Student: The target is an acyl-CoA thioesterase from Bacteroidota.

Target sequence: MSTEGPALPVGLDIAVAWGEQDLFGHVNNVVFFRWMENVRMHFLERVGLLHPRGEQAVSVILASTTCHFKRPVHWPATLHIRTGAVHVGNTSFTLAYRLTDHEGALVAEGTSVQVVYDYDVGRKVPIPASVRAAIATLA

Starting minibinder: GFSVKVDLNDDYDDPDSVRYYVFAYEDGKTSPNGLVMTVSDDGIEFEVDPYNDDEEYFDRMERLALEILGLR

Folding the sequences together gives this model.
């Protein structure tokens, strides 16, 4: 049976750490933003906006993020976070995020806005054609 | 020094509001953390990365963006 929702092609498996829980036994909300960042870096690498070994002039500025928490998370847990582009503009794109538990139940969802930026020139630029094609291929 | 650039978000399509990117420059280098400013009849809203807790950094960006646009 297929699942509903947008295709979010880039993902990570997460083993929740004991120390990520707060005093009430729930994973602290700030940890979710860290997990979003991690999967975002993998997305950026796959589309050519991040190279782990070196710098590049055209990359991104992170302009905003949101996260909406649906269910608490307790140690021990294995979670899955997935991301993909849900809006692609001329110079920016929006990623959506979904975090699910091992049974597929929604734990959290969110978004981020990335602006494509040329750090050598110091201005936002249109999404390069190769990057646009890579985003479309993943969708 | 510290300066900002306000750049219209022309990828945003909402007839009831105008949205801007705000970029920061420190010592000649662009920061990888910007913000979004939205102006509507409801007022002015700023969106940041809530994981980044450098409140003074974002406060300076917000004040300078308002100054550049002639908003207070």
């Amino acid at each position: 049976m297929s699942t509903e929702g947008p295709a979010l092609p880039v993902g990570l498996d997460i083993a929740v750490a004991w120390g990520e829980q707060d005093l009430f036994g729930h994973v602290n909300n700030v940890v979710f933003f860290r997990w979003m960042e991690n999967v975002r870096m993998h997305f950026l690498e796959r589309v050519g906006l991040l190279h782990p070994r070196g710098e590049q002039a055209v990359s991104v500025i992170l302009a905003s993020t949101t996260c909406h928490f649906k269910r608490p998370v307790h140690w021990p847990a294995t979670l899955h976070i997935r991301t993909g582009a849900v809006h692609v503009g001329n110079t920016s794109f929006t990623l959506a995020y979904r975090l699910t538990d091992h049974e597929g139940a929604l734990v959290a969802e969110g978004t981020s806005v990335q602006v494509v930026y040329d750090y050598d020139v110091g201005r936002k630029v249109p999404i390069p054609a190769s990057v646009r094609a890579a985003i479309a291929t993943l969708a | 020094g510290f300066s900002v650039k306000v750049d219209l978000n022309d990828d945003y399509d909402d007839p009831d509001s105008v949205r801007y990117y705000v970029f920061a420059y420190e010592d000649g280098k662009t920061s990888p953390n910007g913000l979004v400013m939205t102006v509507s009849d409801d007022g002015i809203e700023f969106e940041v990365d809530p994981y980044n807790d450098d409140e003074e950094y974002f406060d300076r960006m917000e004040r300078l963006a308002l100054e550049i646009l002639g908003l207070r």

All structures and binding effects here are computed, not measured, and may be mistaken.

What does D11→H + D49→K do to the binder?

Tutor: It is predicted to diminish binding, so the start remains the incumbent. Binder D11 hydrogen-bonds to target N90, T91 and S92, and binder D49 to target T65. The variant has no reliable modelled placement. Both loop aspartates may suit their sites as compact hydrogen-bond acceptors, but their effects can't be separated.

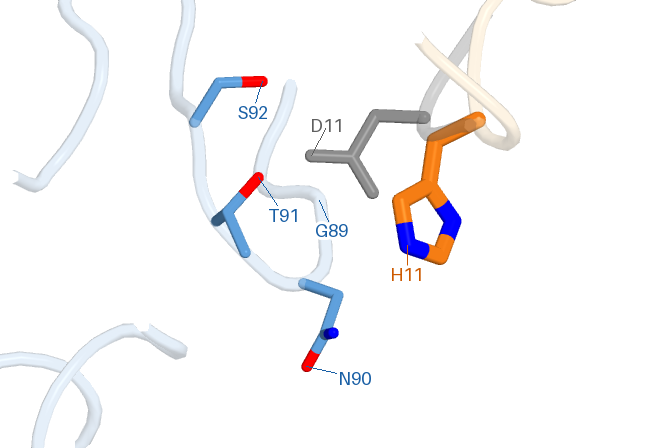
D11→H is overlaid on the incumbent's pose near target G89, N90, T91 and S92, with the old side chain gray, the new one orange and target residues blue. These views use one predicted model apiece and draw its polar contacts as dashes; a bond that most other predictions lack is treated as absent in the text.

Student: What about V36→I, on the binder's third strand?

Tutor: Predicted affinity is much higher, and this becomes the incumbent. Valine rests against target A63, while isoleucine also reaches V113. Its extra carbon probably fills a hydrophobic gap while keeping the branched shape that suits a strand. Elsewhere, binder D49 gains packing against target T65.

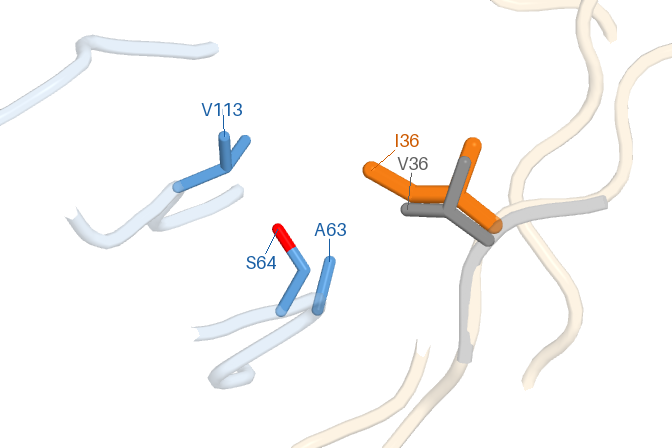
V36→I is shown with target A63, S64 and V113.

Student: And Y51→N?

Tutor: That is predicted to impair binding, so tyrosine stays. From its loop, it lies against V30, F33 and R34 on a target helix. Asparagine keeps only F33, and seems too small and polar to replace the ring.

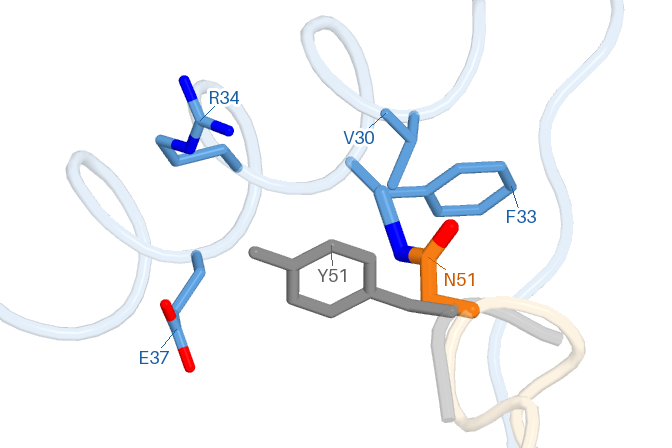
Y51→N appears beside target V30, F33, R34 and E37.

Student: How does S31→A + G34→R fare?

Tutor: Predicted affinity is far lower, and the pair is dropped. In this binder loop, S31 only grazes target I61 and Y119, while G34 makes a backbone hydrogen bond with target L62. No dependable complex emerges for the variant. Arginine may crowd that close backbone approach, though neither mutation is seen alone.

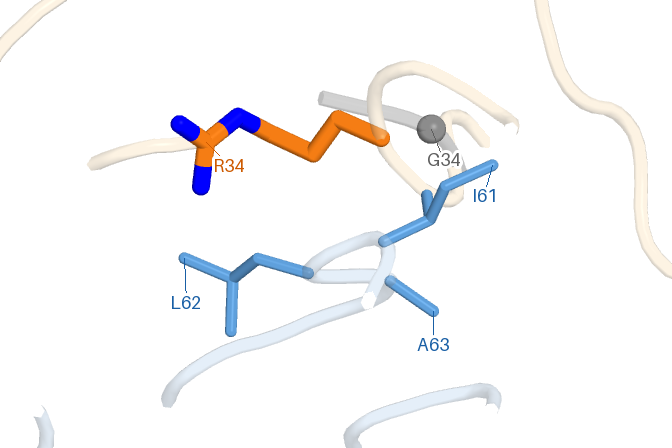
G34→R is superimposed on the incumbent's pose by target I61, L62 and A63.

Student: What happens with I36→Y?

Tutor: It is predicted to diminish binding sharply, so isoleucine remains, against target A63 and V113. Tyrosine's contacts are uncertain. Taken with valine, this suggests room for one more carbon, but not for a large ring with a hydroxyl.

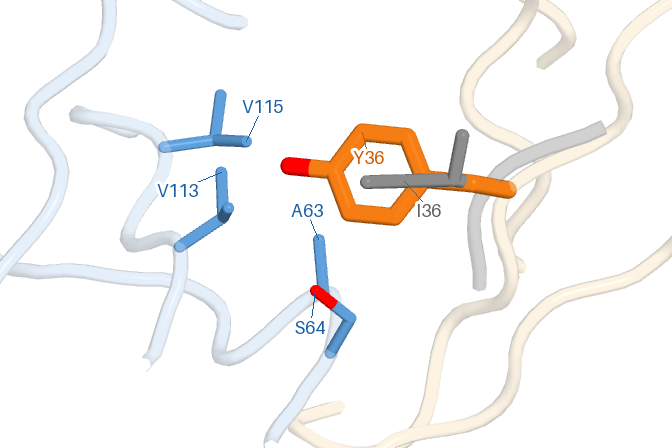
I36→Y is laid onto the incumbent's pose among target A63, S64, V113 and V115.

Student: And L35→Y + P50→N?

Tutor: Predicted affinity is much lower, and neither is kept. Binder L35, on the third strand, just brushes target A63, while loop residue P50 sits against target F33 and T65. The variant can't be placed with confidence. Losing proline's rigidity and packing could matter, as could disturbing the strand.

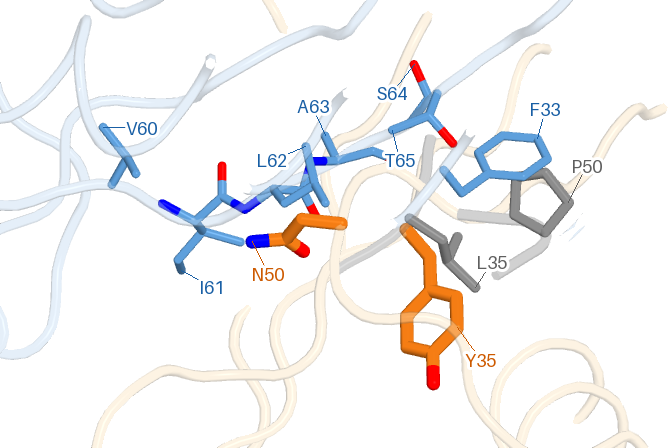
L35→Y + P50→N is overlaid on the incumbent's pose, with target F33 and V60 through T65.

Student: What does T30→Y do?

Tutor: It is predicted to impair binding severely, so threonine stays. This binder loop residue hydrogen-bonds to target Y117 and nestles against both Y117 and Y119. There is no trustworthy pose for the variant, but another ring may be too bulky there.

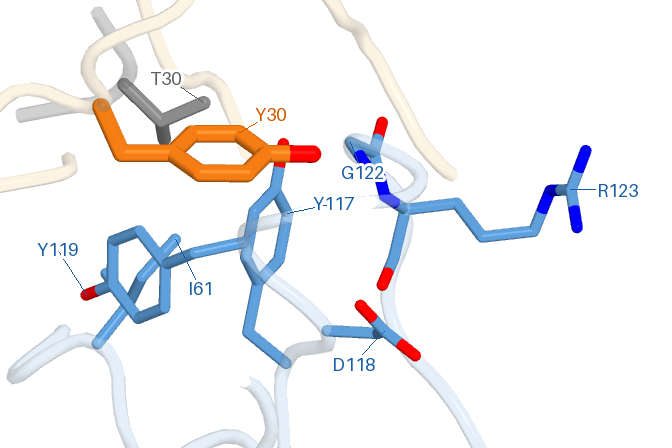
T30→Y is set on the incumbent's pose near target I61, Y117, Y119 and G122.

Student: How about V48→Q?

Tutor: This is predicted to boost binding, and it joins I36 in the incumbent. Either residue in this loop makes the same backbone hydrogen bond with target T65, so the contacts don't explain the gain.

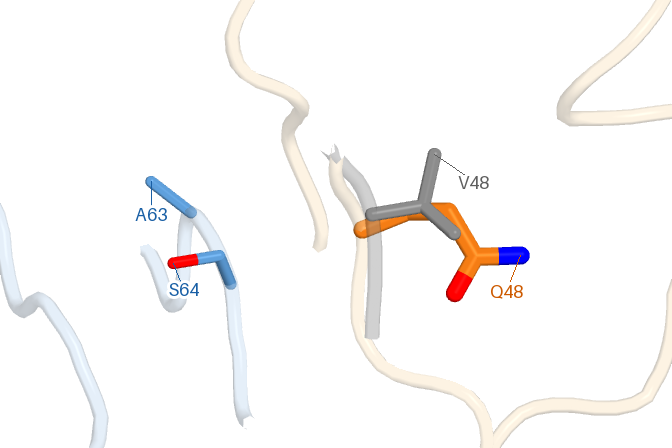
V48→Q is shown near target A63 and S64.

Student: And T30→V?

Tutor: Predicted affinity is far lower, leaving the incumbent unchanged. Valine still touches target Y117 and Y119 but loses the hydrogen bond to Y117. Since it has nearly threonine's shape, the hydroxyl looks important. Tyrosine has one too, but presumably holds it too far out.

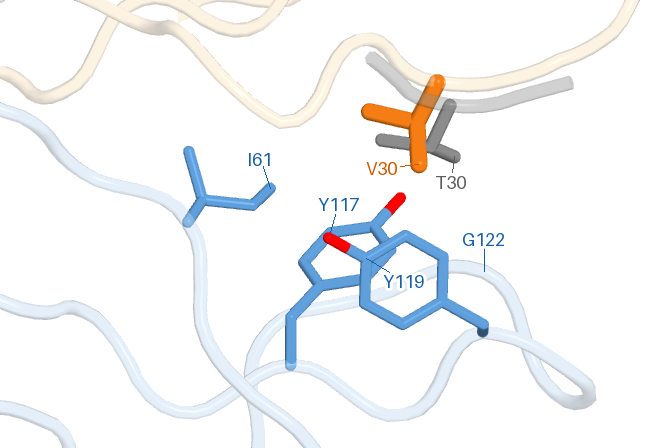
T30→V appears with target I61, Y117, Y119 and G122.

Student: What comes of N9→D + Y21→W?

Tutor: The pair is predicted to improve binding, and both carry forward. On the binder's second strand, Y21 contacts target A63, V115 and K124 and hydrogen-bonds to S92. Tryptophan gives up that bond, keeps the other contacts and adds packing against S92 and V113. Binder loop position 9 has no lasting target contact either way. Broader hydrophobic coverage is a plausible reason, but neither mutation can be credited alone.

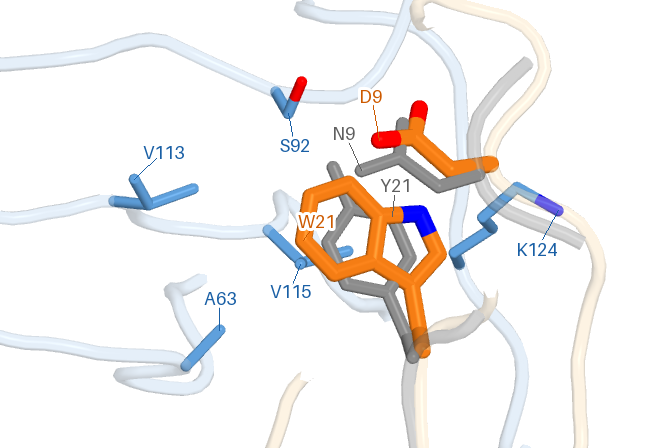
N9→D + Y21→W is shown with target A63, S92, V113, V115 and K124.

Student: What about L35→W?

Tutor: It is predicted to diminish binding greatly, so leucine stays. The variant's placement is unresolved, and leucine's marginal contact with target A63 doesn't account for so large a loss.

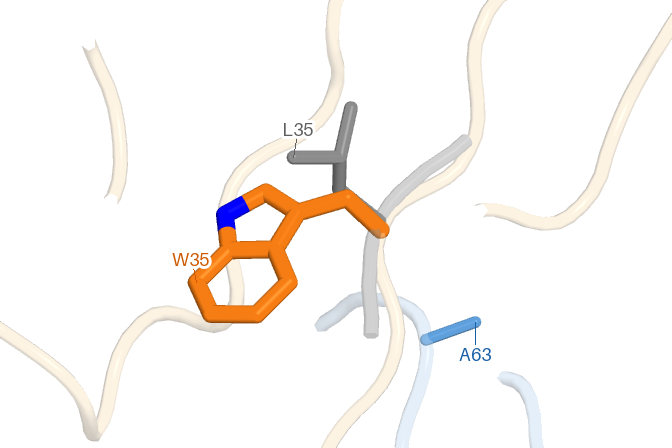
L35→W is superimposed on the incumbent's pose beside target A63.

Student: And L35→Y by itself?

Tutor: Predicted affinity is again far lower, with no reliable pose, and the incumbent stands. Since leucine hardly meets the target, both aromatics may disrupt the binder's own packing. This mutation could also have been enough to cause the earlier loss alongside P50→N.

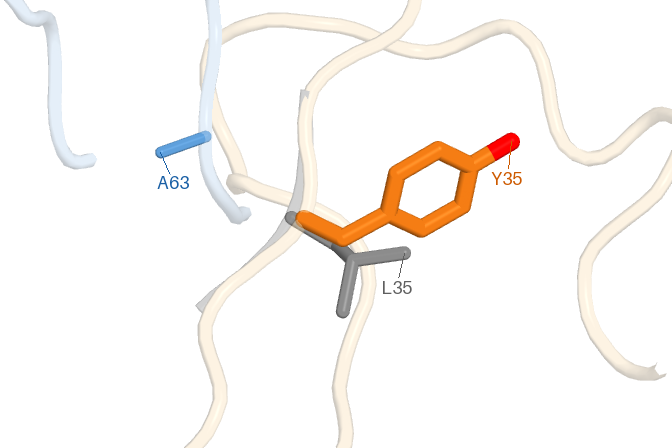
L35→Y is laid onto the incumbent's pose next to target A63.

Student: How does P32→V + P50→H fare?

Tutor: It is predicted to impair binding heavily, so both loop prolines remain. Binder P32 shares a backbone hydrogen bond with target L62, and binder P50 lies against target F33 and T65. The new contacts are uncertain. The prolines may hold their loops in shape, but neither is changed alone.

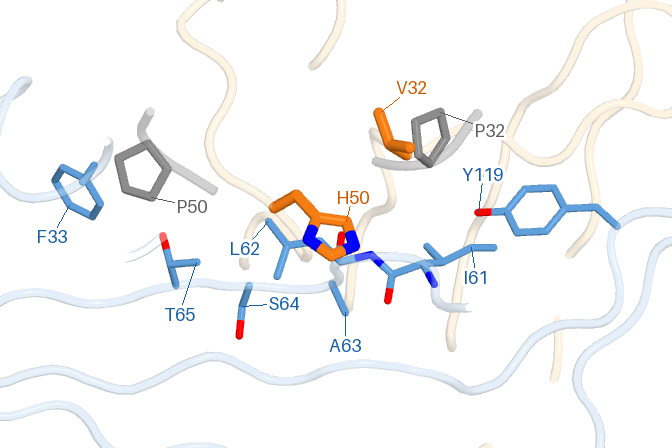
P32→V + P50→H is overlaid on the incumbent's pose near target F33, L62, T65 and Y119.

Student: What does D7→T do?

Tutor: Predicted affinity is much lower, and aspartate is retained. On the binder's first strand, D7 rests against target K124 and forms a salt bridge with it. The variant has no convincing placement, but neutral threonine cannot supply that charge pairing, a likely reason for the loss.

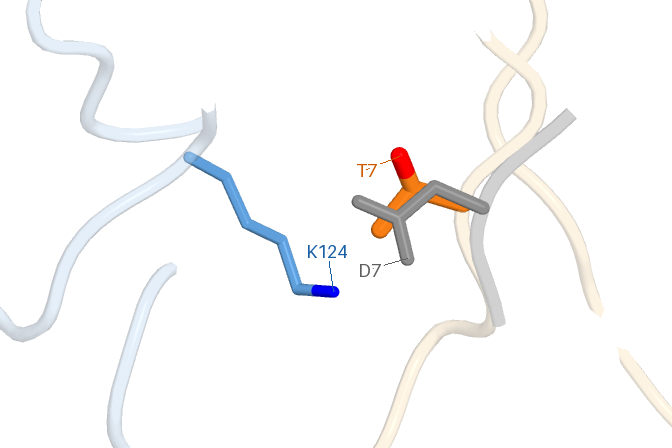
D7→T is set on the incumbent's pose beside target K124.

Student: And D7→M?

Tutor: That too is predicted to diminish binding steeply, and it is set aside. Its pose is also uncertain. Methionine could in principle lie along the carbon chain of target K124, so the two results suggest that the negative charge is what counts.

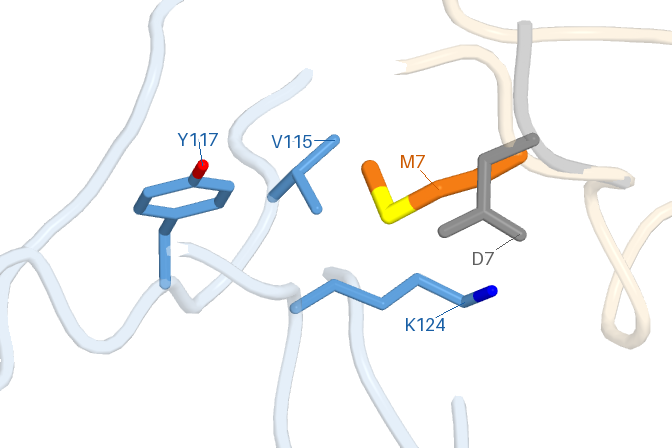
D7→M is superimposed on the incumbent's pose with target V115, Y117 and K124.

Student: What about D10→L + D11→N?

Tutor: Predicted affinity is far lower, so neither is adopted. Binder D10 only skims target K124, whereas D11 tucks against target G89 and N90 and hydrogen-bonds to the backbone of N90, T91 and S92, plus the hydroxyls of the latter two. The variant yields no dependable complex. Neutral asparagine may suit that cluster of donors poorly, though the leucine could also contribute.

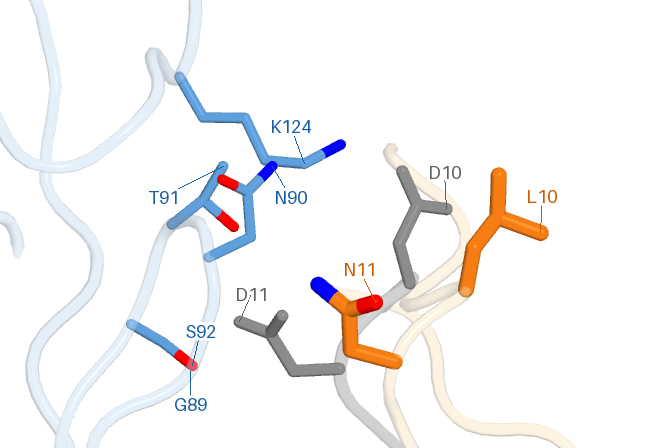
D10→L + D11→N is overlaid on the incumbent's pose near target G89 through S92 and K124.

Student: Which design ranks highest overall?

Tutor: The one carrying N9→D + Y21→W + V36→I + V48→Q. Its predicted affinity is much higher than the start's, and its interface is modelled with confidence.

Final sequence: GFSVKVDLDDDYDDPDSVRYWVFAYEDGKTSPNGLIMTVSDDGIEFEQDPYNDDEEYFDRMERLALEILGLR

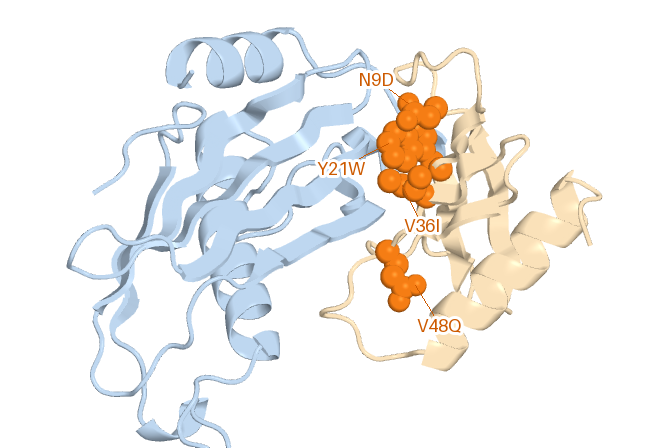
The whole final complex shows the target in pale blue and the binder in pale orange, with side chains that differ from the start as orange spheres.

Student: So what does this target want from a binder?

Tutor: The predictions favor close hydrophobic cover of its strands. That means isoleucine at binder position 36 against target A63 and V113, an aromatic at 21 over A63 and V115, and binder F23 against target I61, V115 and Y117. Binder P50 and Y51 extend the packing onto the helix around target F33.

They also favor precise polar partners around that patch: a carboxylate at binder position 7 for target K124, threonine's hydroxyl at 30 for target Y117, and probably aspartate at 11 for target N90 through S92. Binder Y25 and D49 hydrogen-bond to target Y117 and T65, respectively. Backbone bonds link binder L8 to target K124, binder P32 and G34 to target L62, and binder Q48 to target T65, with glutamine preferred over valine for unclear reasons.

They disfavor aromatics at binder positions 30, 35 and 36, removing the charge at 7 or the hydroxyl at 30, and a small polar residue at 51. Replacing binder D11, P32, G34, D49 or P50 also looks risky, though that evidence comes only from paired mutations.